The binder covered a patch of the target that joins a nonpolar groove to a strongly basic rim, built from helix, strand and loop residues. The target was the ribonuclease P protein component from Prosthecochloris, a protein that assists the enzyme's RNA in maturing the 5′ ends of tRNA. Structures and effects alike were computed with a structure prediction model, and no experiment has confirmed them.

Target sequence: MNQVIRNTLGKNEILRGRKQIAGLFASGKSFRRGILRILYTSVNRRDDDTLQDAAQVLFVVSKRAVPRATRRNRIRRLMREAYRHEKSSAVACARSLARKSGKSLCMALIYTGRTGSALSVDMLRKEINGLLEDVIRNLDAENDQDCRNAESP

Starting binder sequence: QLLEILEELYEKLEEEAGEGETSAVARFVKNFTKLLAESEEEVDVKGLEKILERVREYFGGNSEEIEQAFILVEAFKDQ

Computed backbone of the complex, before any changes:
């Protein structure tokens, strides 16, 4: 189904579950750009996961990189805001993958900067856009599909 | 109990590292991750962080594997 992708970020788009998260960290592929890193993998969808979106993401700011919780929460909010504006092509790719192969795209966006880095949503959007394009390119190659169009005919 | 099993895993890491096994940290992180994925226990984030900090201190710095384990524990805080 080719639904319009909106700039909101729903609860069904958030990656949850210890097994899924641990699996992503154990065997996911990685790209780095600027002060961000992405991990990603594709996994088989279970019938009981029908409420989850084909693309699922979580946002990580480590206590070791950013010791103050209020700053970590702010950085996570900025990352979420940036992702929701840049996600459309990756979500379209994930939905195509789900239709054709029964797989979901799982991602973690990880802040790798320092506590004192100057941040804006616009800067994070540029880096996230680049990371998501890297993921799409590799998913196309790995799964023999063309996910580059935002909407499938 | 998960923390008891992880303490045993840490003791094994010390033995392997003391004998010069170069992949001991990578194996520890792999088993750490598997145990977290399979456990049904409530996550004791502070206990997990303490174990990881002992590993980091034992090896005198940060490895990519240990940093990824810390990031994994951070990801679990919202679960």

In the starting design, helix 4 of the binder lay along the groove. There I71 contacted target residues F25, V60 and I110, L72 contacted I21 and F25, and F76 contacted R18 and I21. Binder acids faced the target's basic rim: E53 and E67 paired with R64, E64 with R32, and E74 with R72. In the loop before helix 3, the backbones of S39 and E41 hydrogen-bonded to target R18.

The first variant, built on the starting design, was E40S/E49D/E67Q. E40, in a loop, made marginal contact with target R18; E49, on helix 3, made marginal contact with K63; and E67, on helix 4, formed a salt bridge with R64. The combination was predicted to hurt binding to the target, so the starting design was retained. S40 stayed marginal to R18, D49 and Q67 had no steady contact, and binder N62 lost its hydrogen bond to R64. Neutral glutamine cannot form a salt bridge, which may explain part of the loss.

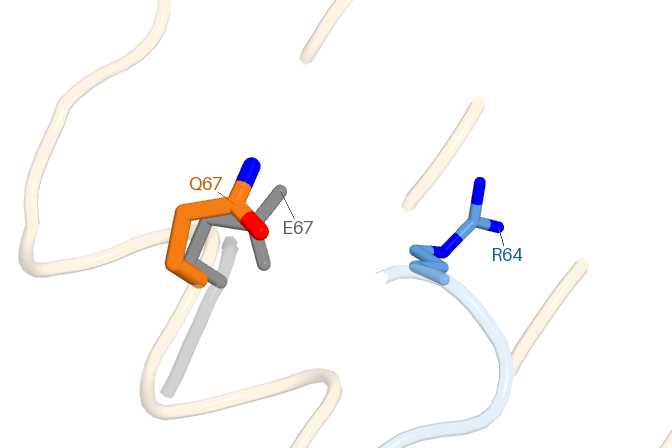
Substitution E67Q beside target residue R64, with the old side chain in gray, the new one in orange and the target's residues in blue. Each close-up shows one of several predicted models, with close polar atoms joined by dashes; some don't hold up in repeat predictions, and the text doesn't count them.

S63N/I71E/F76L was then applied to the starting design. S63, in the loop before helix 4, had no steady contact; I71 lay against target F25, V60 and I110, and F76 against R18 and I21. With these substitutions installed, the binder was predicted to prove superior, and all three were carried forward. E71 kept its predecessor's contacts and added a salt bridge with R37, while L76 kept those of F76. E49 now paired with K63, and R56 and E67 lay against R64, although N62 lost its hydrogen bond there. The new negative charge opposite R37 probably helped, but the three contributions were not separated.

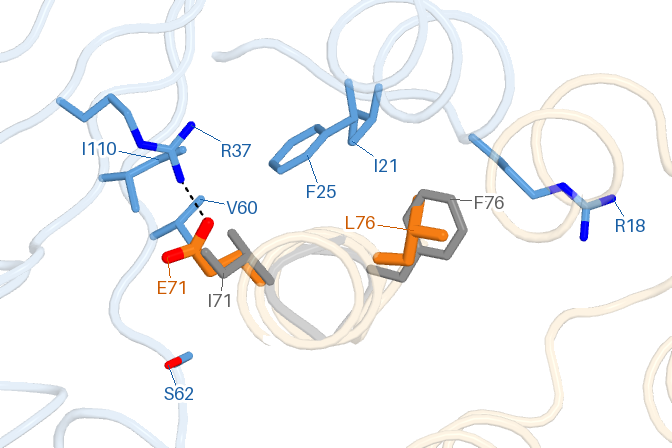
Substitutions I71E and F76L among target residues R18, I21, F25, R37, V60, S62 and I110.

E49I/E67I/E71P altered three acids of the best design so far. E49 was paired with target K63, E67 with R64 and R114, and E71 with R37, where it also touched F25, V60 and I110. Within the binder, the combined change was predicted to decrease affinity for the target by a large margin, and it was dropped. The model did not settle on a reliable arrangement, so no new contacts can be described. Removing three negative charges that faced basic residues is a plausible cause.

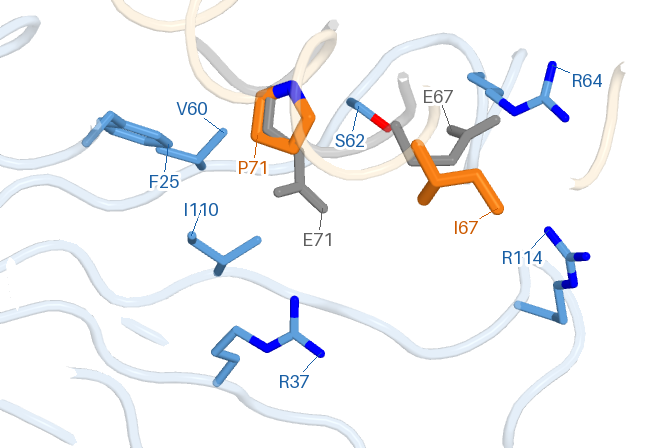
Substitutions E71P and E67I, with target residues F25, R37, V60, S62, R64, I110 and R114.

T33M/A37G/E71D changed two positions on helix 2 and returned to position 71. T33 lay against target F25 and A26, A37 against A22, and E71 against F25, V60 and I110 while paired with R37. For this variant, predicted affinity increased relative to the best design so far, and the three substitutions were kept. M33 held the same two residues and G37 made only marginal contact with R18, K19 and A22. D71 retained the salt bridge with R37 and gained a hydrogen bond to S62. D78 newly paired with R76, while E74 lost its contact with S62. The larger nonpolar side chain of methionine may suit F25 and A26, though its share is unknown.

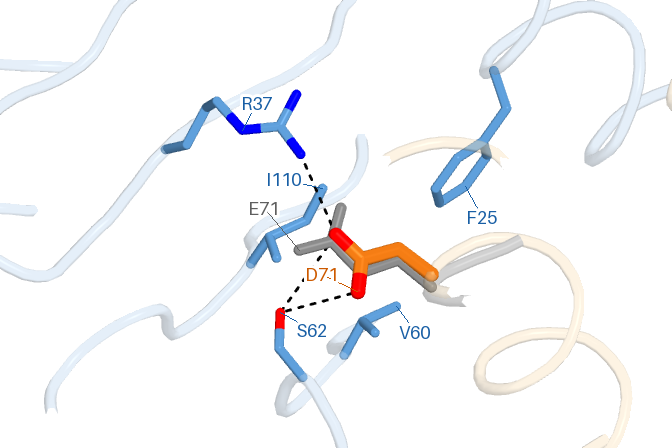
Substitution E71D near target residues F25, R37, V60, S62 and I110.

V25A/V29A/L36V/E65K lay largely away from the interface. V25 and V29 on helix 2 and E65 on helix 4 had no steady contact, and L36 on helix 2 was marginal to target R18. The set was predicted to help binding to the target and was carried forward whole. None of the four new residues gained a steady contact; the only reported addition was a hydrogen bond from the backbone of G61 to R64. The contacts do not otherwise explain the improvement.

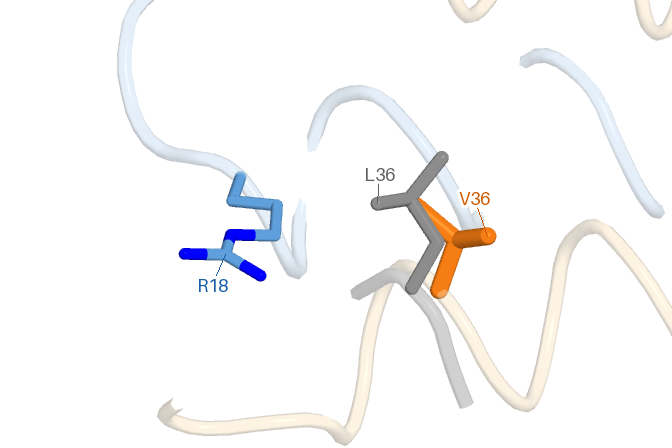
Substitution L36V beside target residue R18.

L6I/G37A/D78E was tested next on the best design so far. L6, on helix 1, had no steady contact; G37 was marginal to target R18, K19 and A22; and D78, on helix 4, was paired with R76. With the three installed, the binder was predicted to prove inferior, and they were not retained. A37 lay against A22, V36 gained contact with R18 and A22, E40 paired with K19, and E78 kept its salt bridge. D71, however, lost its contacts with S62, including the hydrogen bond, which may have outweighed the gains.

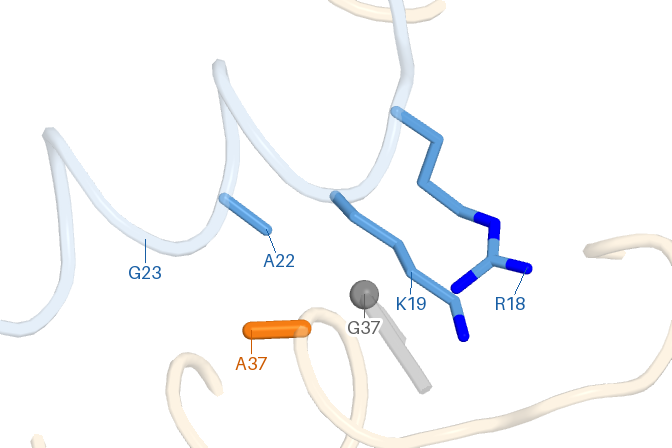
Substitution G37A near target residues R18, K19, A22 and G23.

I5E/Q68I/L76M/D78E combined one helix 1 position with three on helix 4. I5 had no steady contact. The side chain of Q68 hydrogen-bonded to R37 and to the backbone of F25 on the target, and also touched L39; L76 lay against R18 and I21, and D78 was paired with R76. The combined change was predicted to decrease the binder's affinity for the target greatly, and the best design so far stood. M76 and E78 kept their predecessors' contacts, but I68 touched only F25, and E74 lost its salt bridge with R72. Nonpolar isoleucine cannot replace glutamine's side-chain hydrogen bonds, a possible contributor alongside the lost salt bridge.

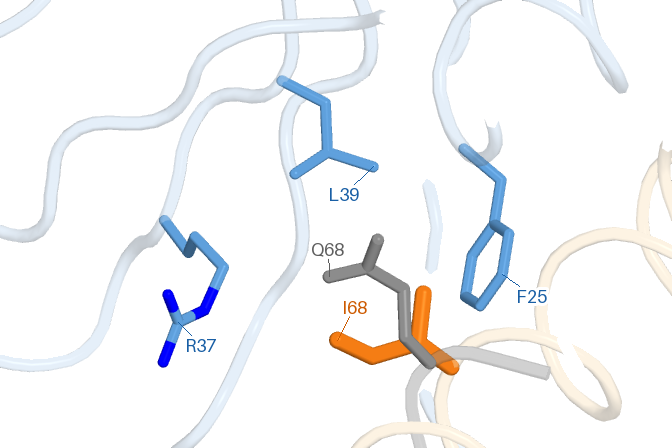
Substitution Q68I in the variant with I5E, L76M and D78E, near target residues F25, R37 and L39.

E49D/Q68I/D78E tested position 68 in a smaller set. E49 was paired with target K63, Q68 held F25, R37 and L39 as before, and D78 was paired with R76. For this variant, predicted affinity decreased far below that of the best design so far, and it was set aside. D49 still reached K63 and E78 paired with both R72 and R76, but the binder shifted on the target. I68 again touched only F25, and E74 again lost its salt bridge with R72, a loss that may have contributed.

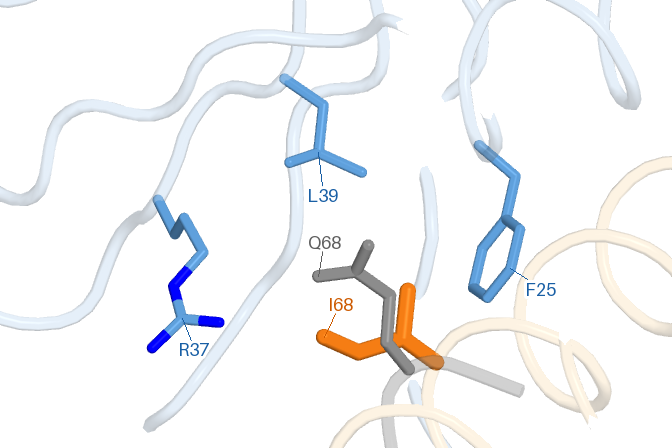
Substitution Q68I in the variant with E49D and D78E, near target residues F25, R37 and L39.

K30S/Q68I/L76I/D78E placed the isoleucine in another setting. K30, on helix 2, was marginal to target A26 and S27; the contacts of Q68, L76 and D78 were those already described. This set was predicted to leave binding to the target about the same, and it was not carried forward. S30 had no steady contact, I68 touched F25 and L39, I76 kept R18 but not I21, and E78 kept R76. K65 gained a hydrogen bond to the backbone of A26, while the bonds from G61 to R64 and from D71 to S62 were lost. Q68I was therefore not always accompanied by a predicted loss; here the salt bridge between E74 and R72 survived, which may have mattered.

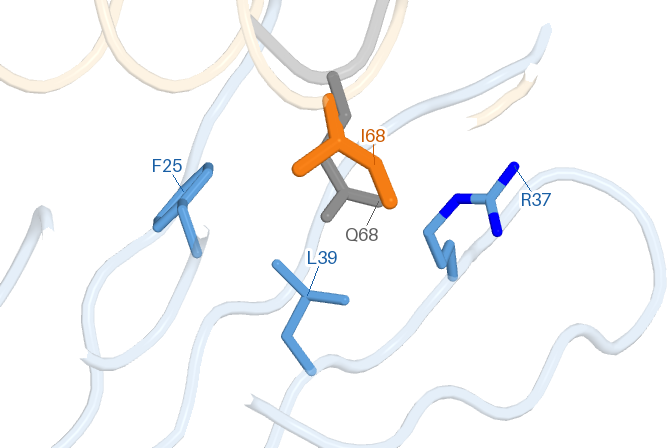
Substitution Q68I in the variant with K30S, L76I and D78E, near target residues F25, R37 and L39.

S39K/E64Q/E67D/Q79H spanned the loop before helix 3 and the last helix and tail. The backbone of S39 hydrogen-bonded to target R18, E64 was paired with R37 and E67 with R64, and Q79 touched I21 while its side chain hydrogen-bonded to the backbone of G17. With these installed, the binder was predicted to prove inferior, and the best design so far was unchanged. K39 kept its backbone bond and D67 its salt bridge, but Q64 was only marginal to R37, H79 moved to L58, and G61 lost its bond to R64. The loss of charge at position 64 offers a partial explanation.

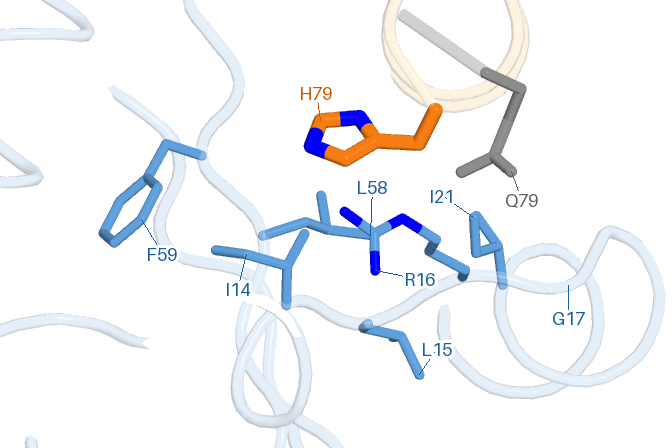
Substitution Q79H near target residues I14, L15, R16, G17, I21, L58 and F59.

G37I/G61L/K77E replaced two glycines and reversed one charge. G37 was marginal to target R18, K19 and A22, the backbone of G61 hydrogen-bonded to R64, and K77 lay near the like-charged K63 and R72. Within the binder, the combined change was predicted to decrease affinity for the target by a large margin, and it was rejected. I37 contacted A22 and G23, and E77 formed a salt bridge with K63, but L61 had no steady contact and D71 lost S62. The bulk of isoleucine at position 37 may have disturbed the fit; the favorable new charge pair did not compensate.

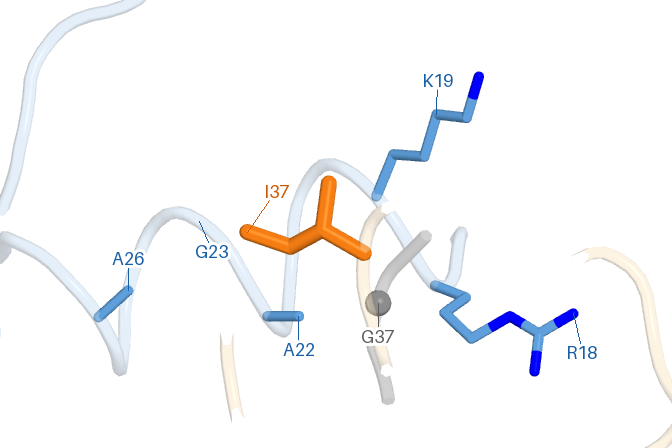
Substitution G37I near target residues R18, K19, A22, G23 and A26.

E42I/R56Y/L72Q/A75E followed. E42, in a loop, was marginal to target R18; R56, on helix 3, sat near the like-charged R64; L72 lay against I21, A22 and F25; and A75 was marginal to I21, F25, L58 and V60. For this variant, predicted affinity decreased far below that of the best design so far, which was kept. No dependable placement was obtained, so the new contacts are unknown. Polar glutamine and charged glutamate probably suited the nonpolar groove poorly.

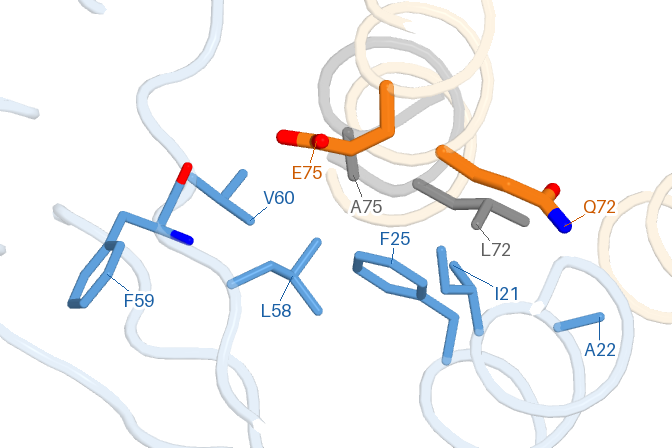
Substitutions L72Q and A75E near target residues I21, A22, F25, L58, F59 and V60.

R56M/L72R/D78E revisited three positions. R56 lay near target R64, L72 against I21, A22 and F25, and D78 was paired with R76. The set was predicted to hurt binding to the target severely and was not adopted. Again the modelled position was too uncertain to interpret. A charged arginine in place of leucine among nonpolar residues is a likely contributor.

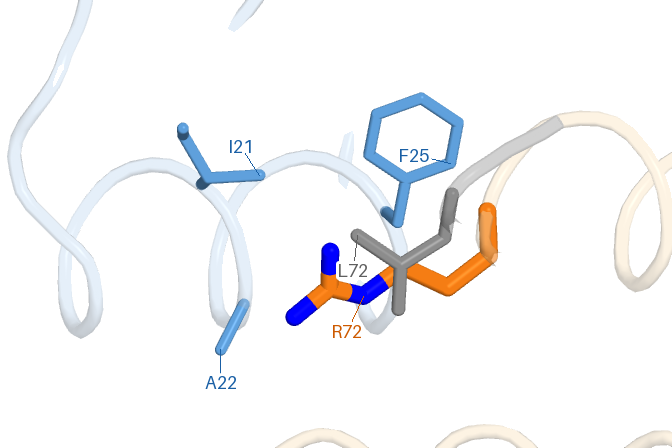
Substitution L72R near target residues I21, A22 and F25.

E64K/E67A/L76K changed three contact residues on helix 4. E64 was paired with target R37 and E67 with R64, while L76 lay against R18 and I21. With these installed, the binder was predicted to prove far inferior, and the best design so far was retained. The computed complex gave no trustworthy contacts. Lysine at position 64 would bring like charge toward R37, a probable source of repulsion.

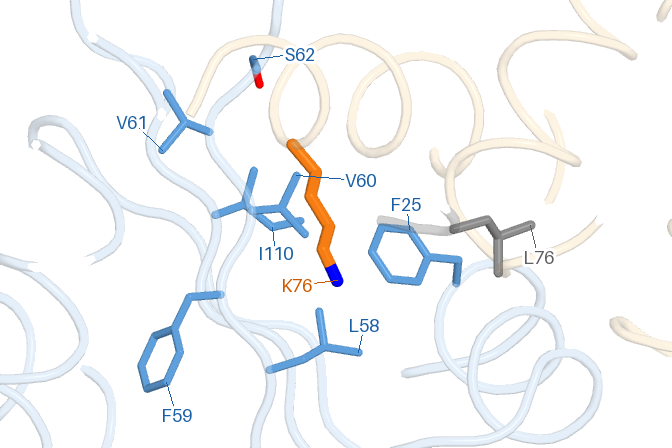
Substitution L76K, with the variant laid onto the earlier design's pose, near target residues F25, L58, F59, V60, V61, S62 and I110.

R56P/E67Q/D71K/K77N joined one helix 3 position to three on helix 4. R56 lay near target R64 and K77 near K63 and R72, all like-charged; E67 was paired with R64; and D71 touched V60 and S62, with a hydrogen bond to the latter. Within the binder, the combined change was predicted to decrease affinity for the target greatly, and it was discarded. The binder's placement was again unresolved. Replacing negative aspartate with positive lysine on so basic a surface was probably unfavorable.

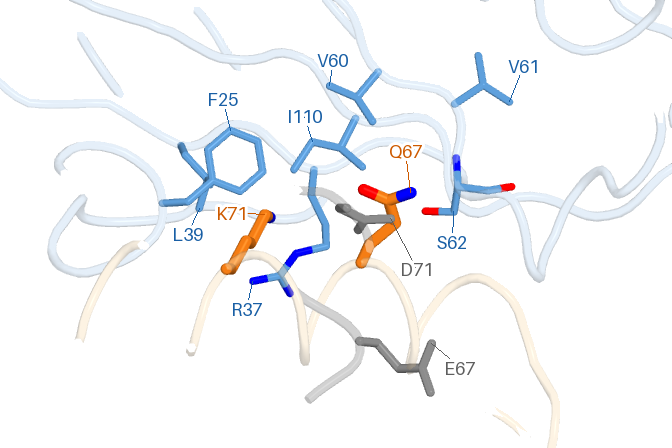
Substitutions D71K and E67Q, with the variant laid onto the earlier design's pose, near target residues F25, R37, L39, V60, V61, S62 and I110.

V36N/E42L/A75S involved only marginal contacts: V36 and E42 with target R18, and A75 with I21, F25, L58 and V60. For this variant, predicted affinity decreased far below that of the best design so far, and none of the three was kept. No reliable pose emerged, and the slight contacts of the original residues do not explain so large an effect.

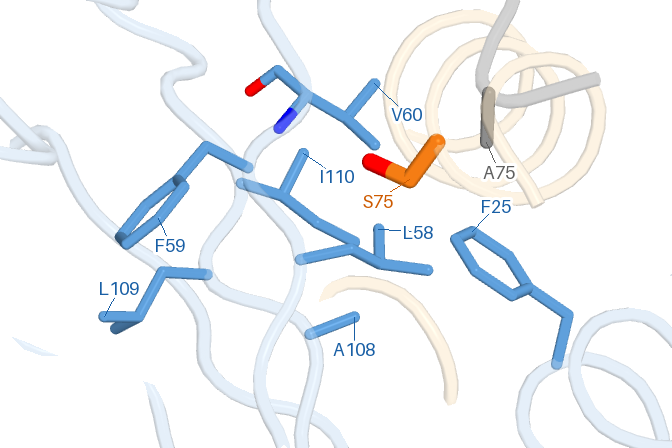
Substitution A75S, with the variant laid onto the earlier design's pose, near target residues F25, L58, F59, V60, A108, L109 and I110.

The overall best was thus the design that incorporated V25A/V29A/L36V/E65K, after S63N/I71E/F76L and T33M/A37G/E71D. It was predicted to bind far better than the starting design.

Final binder sequence: QLLEILEELYEKLEEEAGEGETSAAARFAKNFMKLVGESEEEVDVKGLEKILERVREYFGGNNEKIEQAFDLVEALKDQ

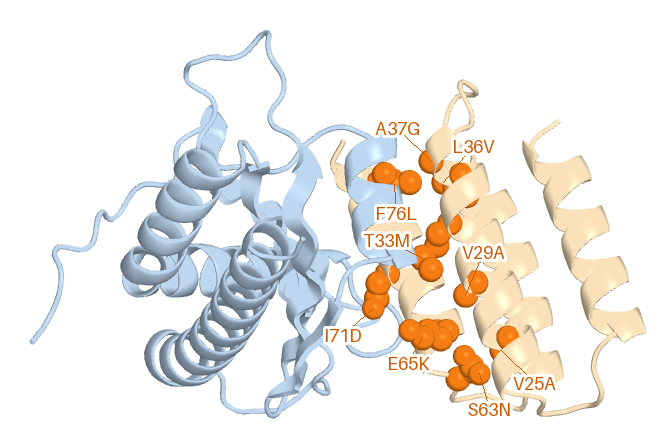
The whole final complex, with the target in pale blue, the binder in pale orange and the side chains that differ from the start as orange spheres.

Taken together, the predictions favor a binder whose helix 4 is nonpolar toward the target's groove and acidic toward its basic rim. Position 72 calls for a nonpolar side chain such as leucine against I21, A22 and F25; both sets with a polar or charged replacement were predicted to be far worse. Leucine served at position 76, isoleucine appeared in a set of about equal standing, and lysine appeared in a much weaker one. Methionine at position 33 suited F25 and A26.

Acids are favored at positions 64, 67 and 71, facing R37, R64 and the R37/S62 region respectively, and E49, E74 and D78 add pairs with K63, R72 and R76. Every set that removed the charge at position 67 was predicted to be worse, though always alongside other changes. Glycine at position 37 appears preferable to alanine or isoleucine, again from combined edits. Glutamine at position 68 supplies hydrogen bonds, but its importance remains uncertain because results with isoleucine varied. Backbone hydrogen bonds from S39 and E41 to R18, and from G61 to R64, complete the interface.

The main things to avoid are added positive charge at positions 64 and 71, and polar or charged side chains at position 72. Like charge alone is not a reason to replace R56: all three sets that did so were predicted to be far worse, although none isolated that position.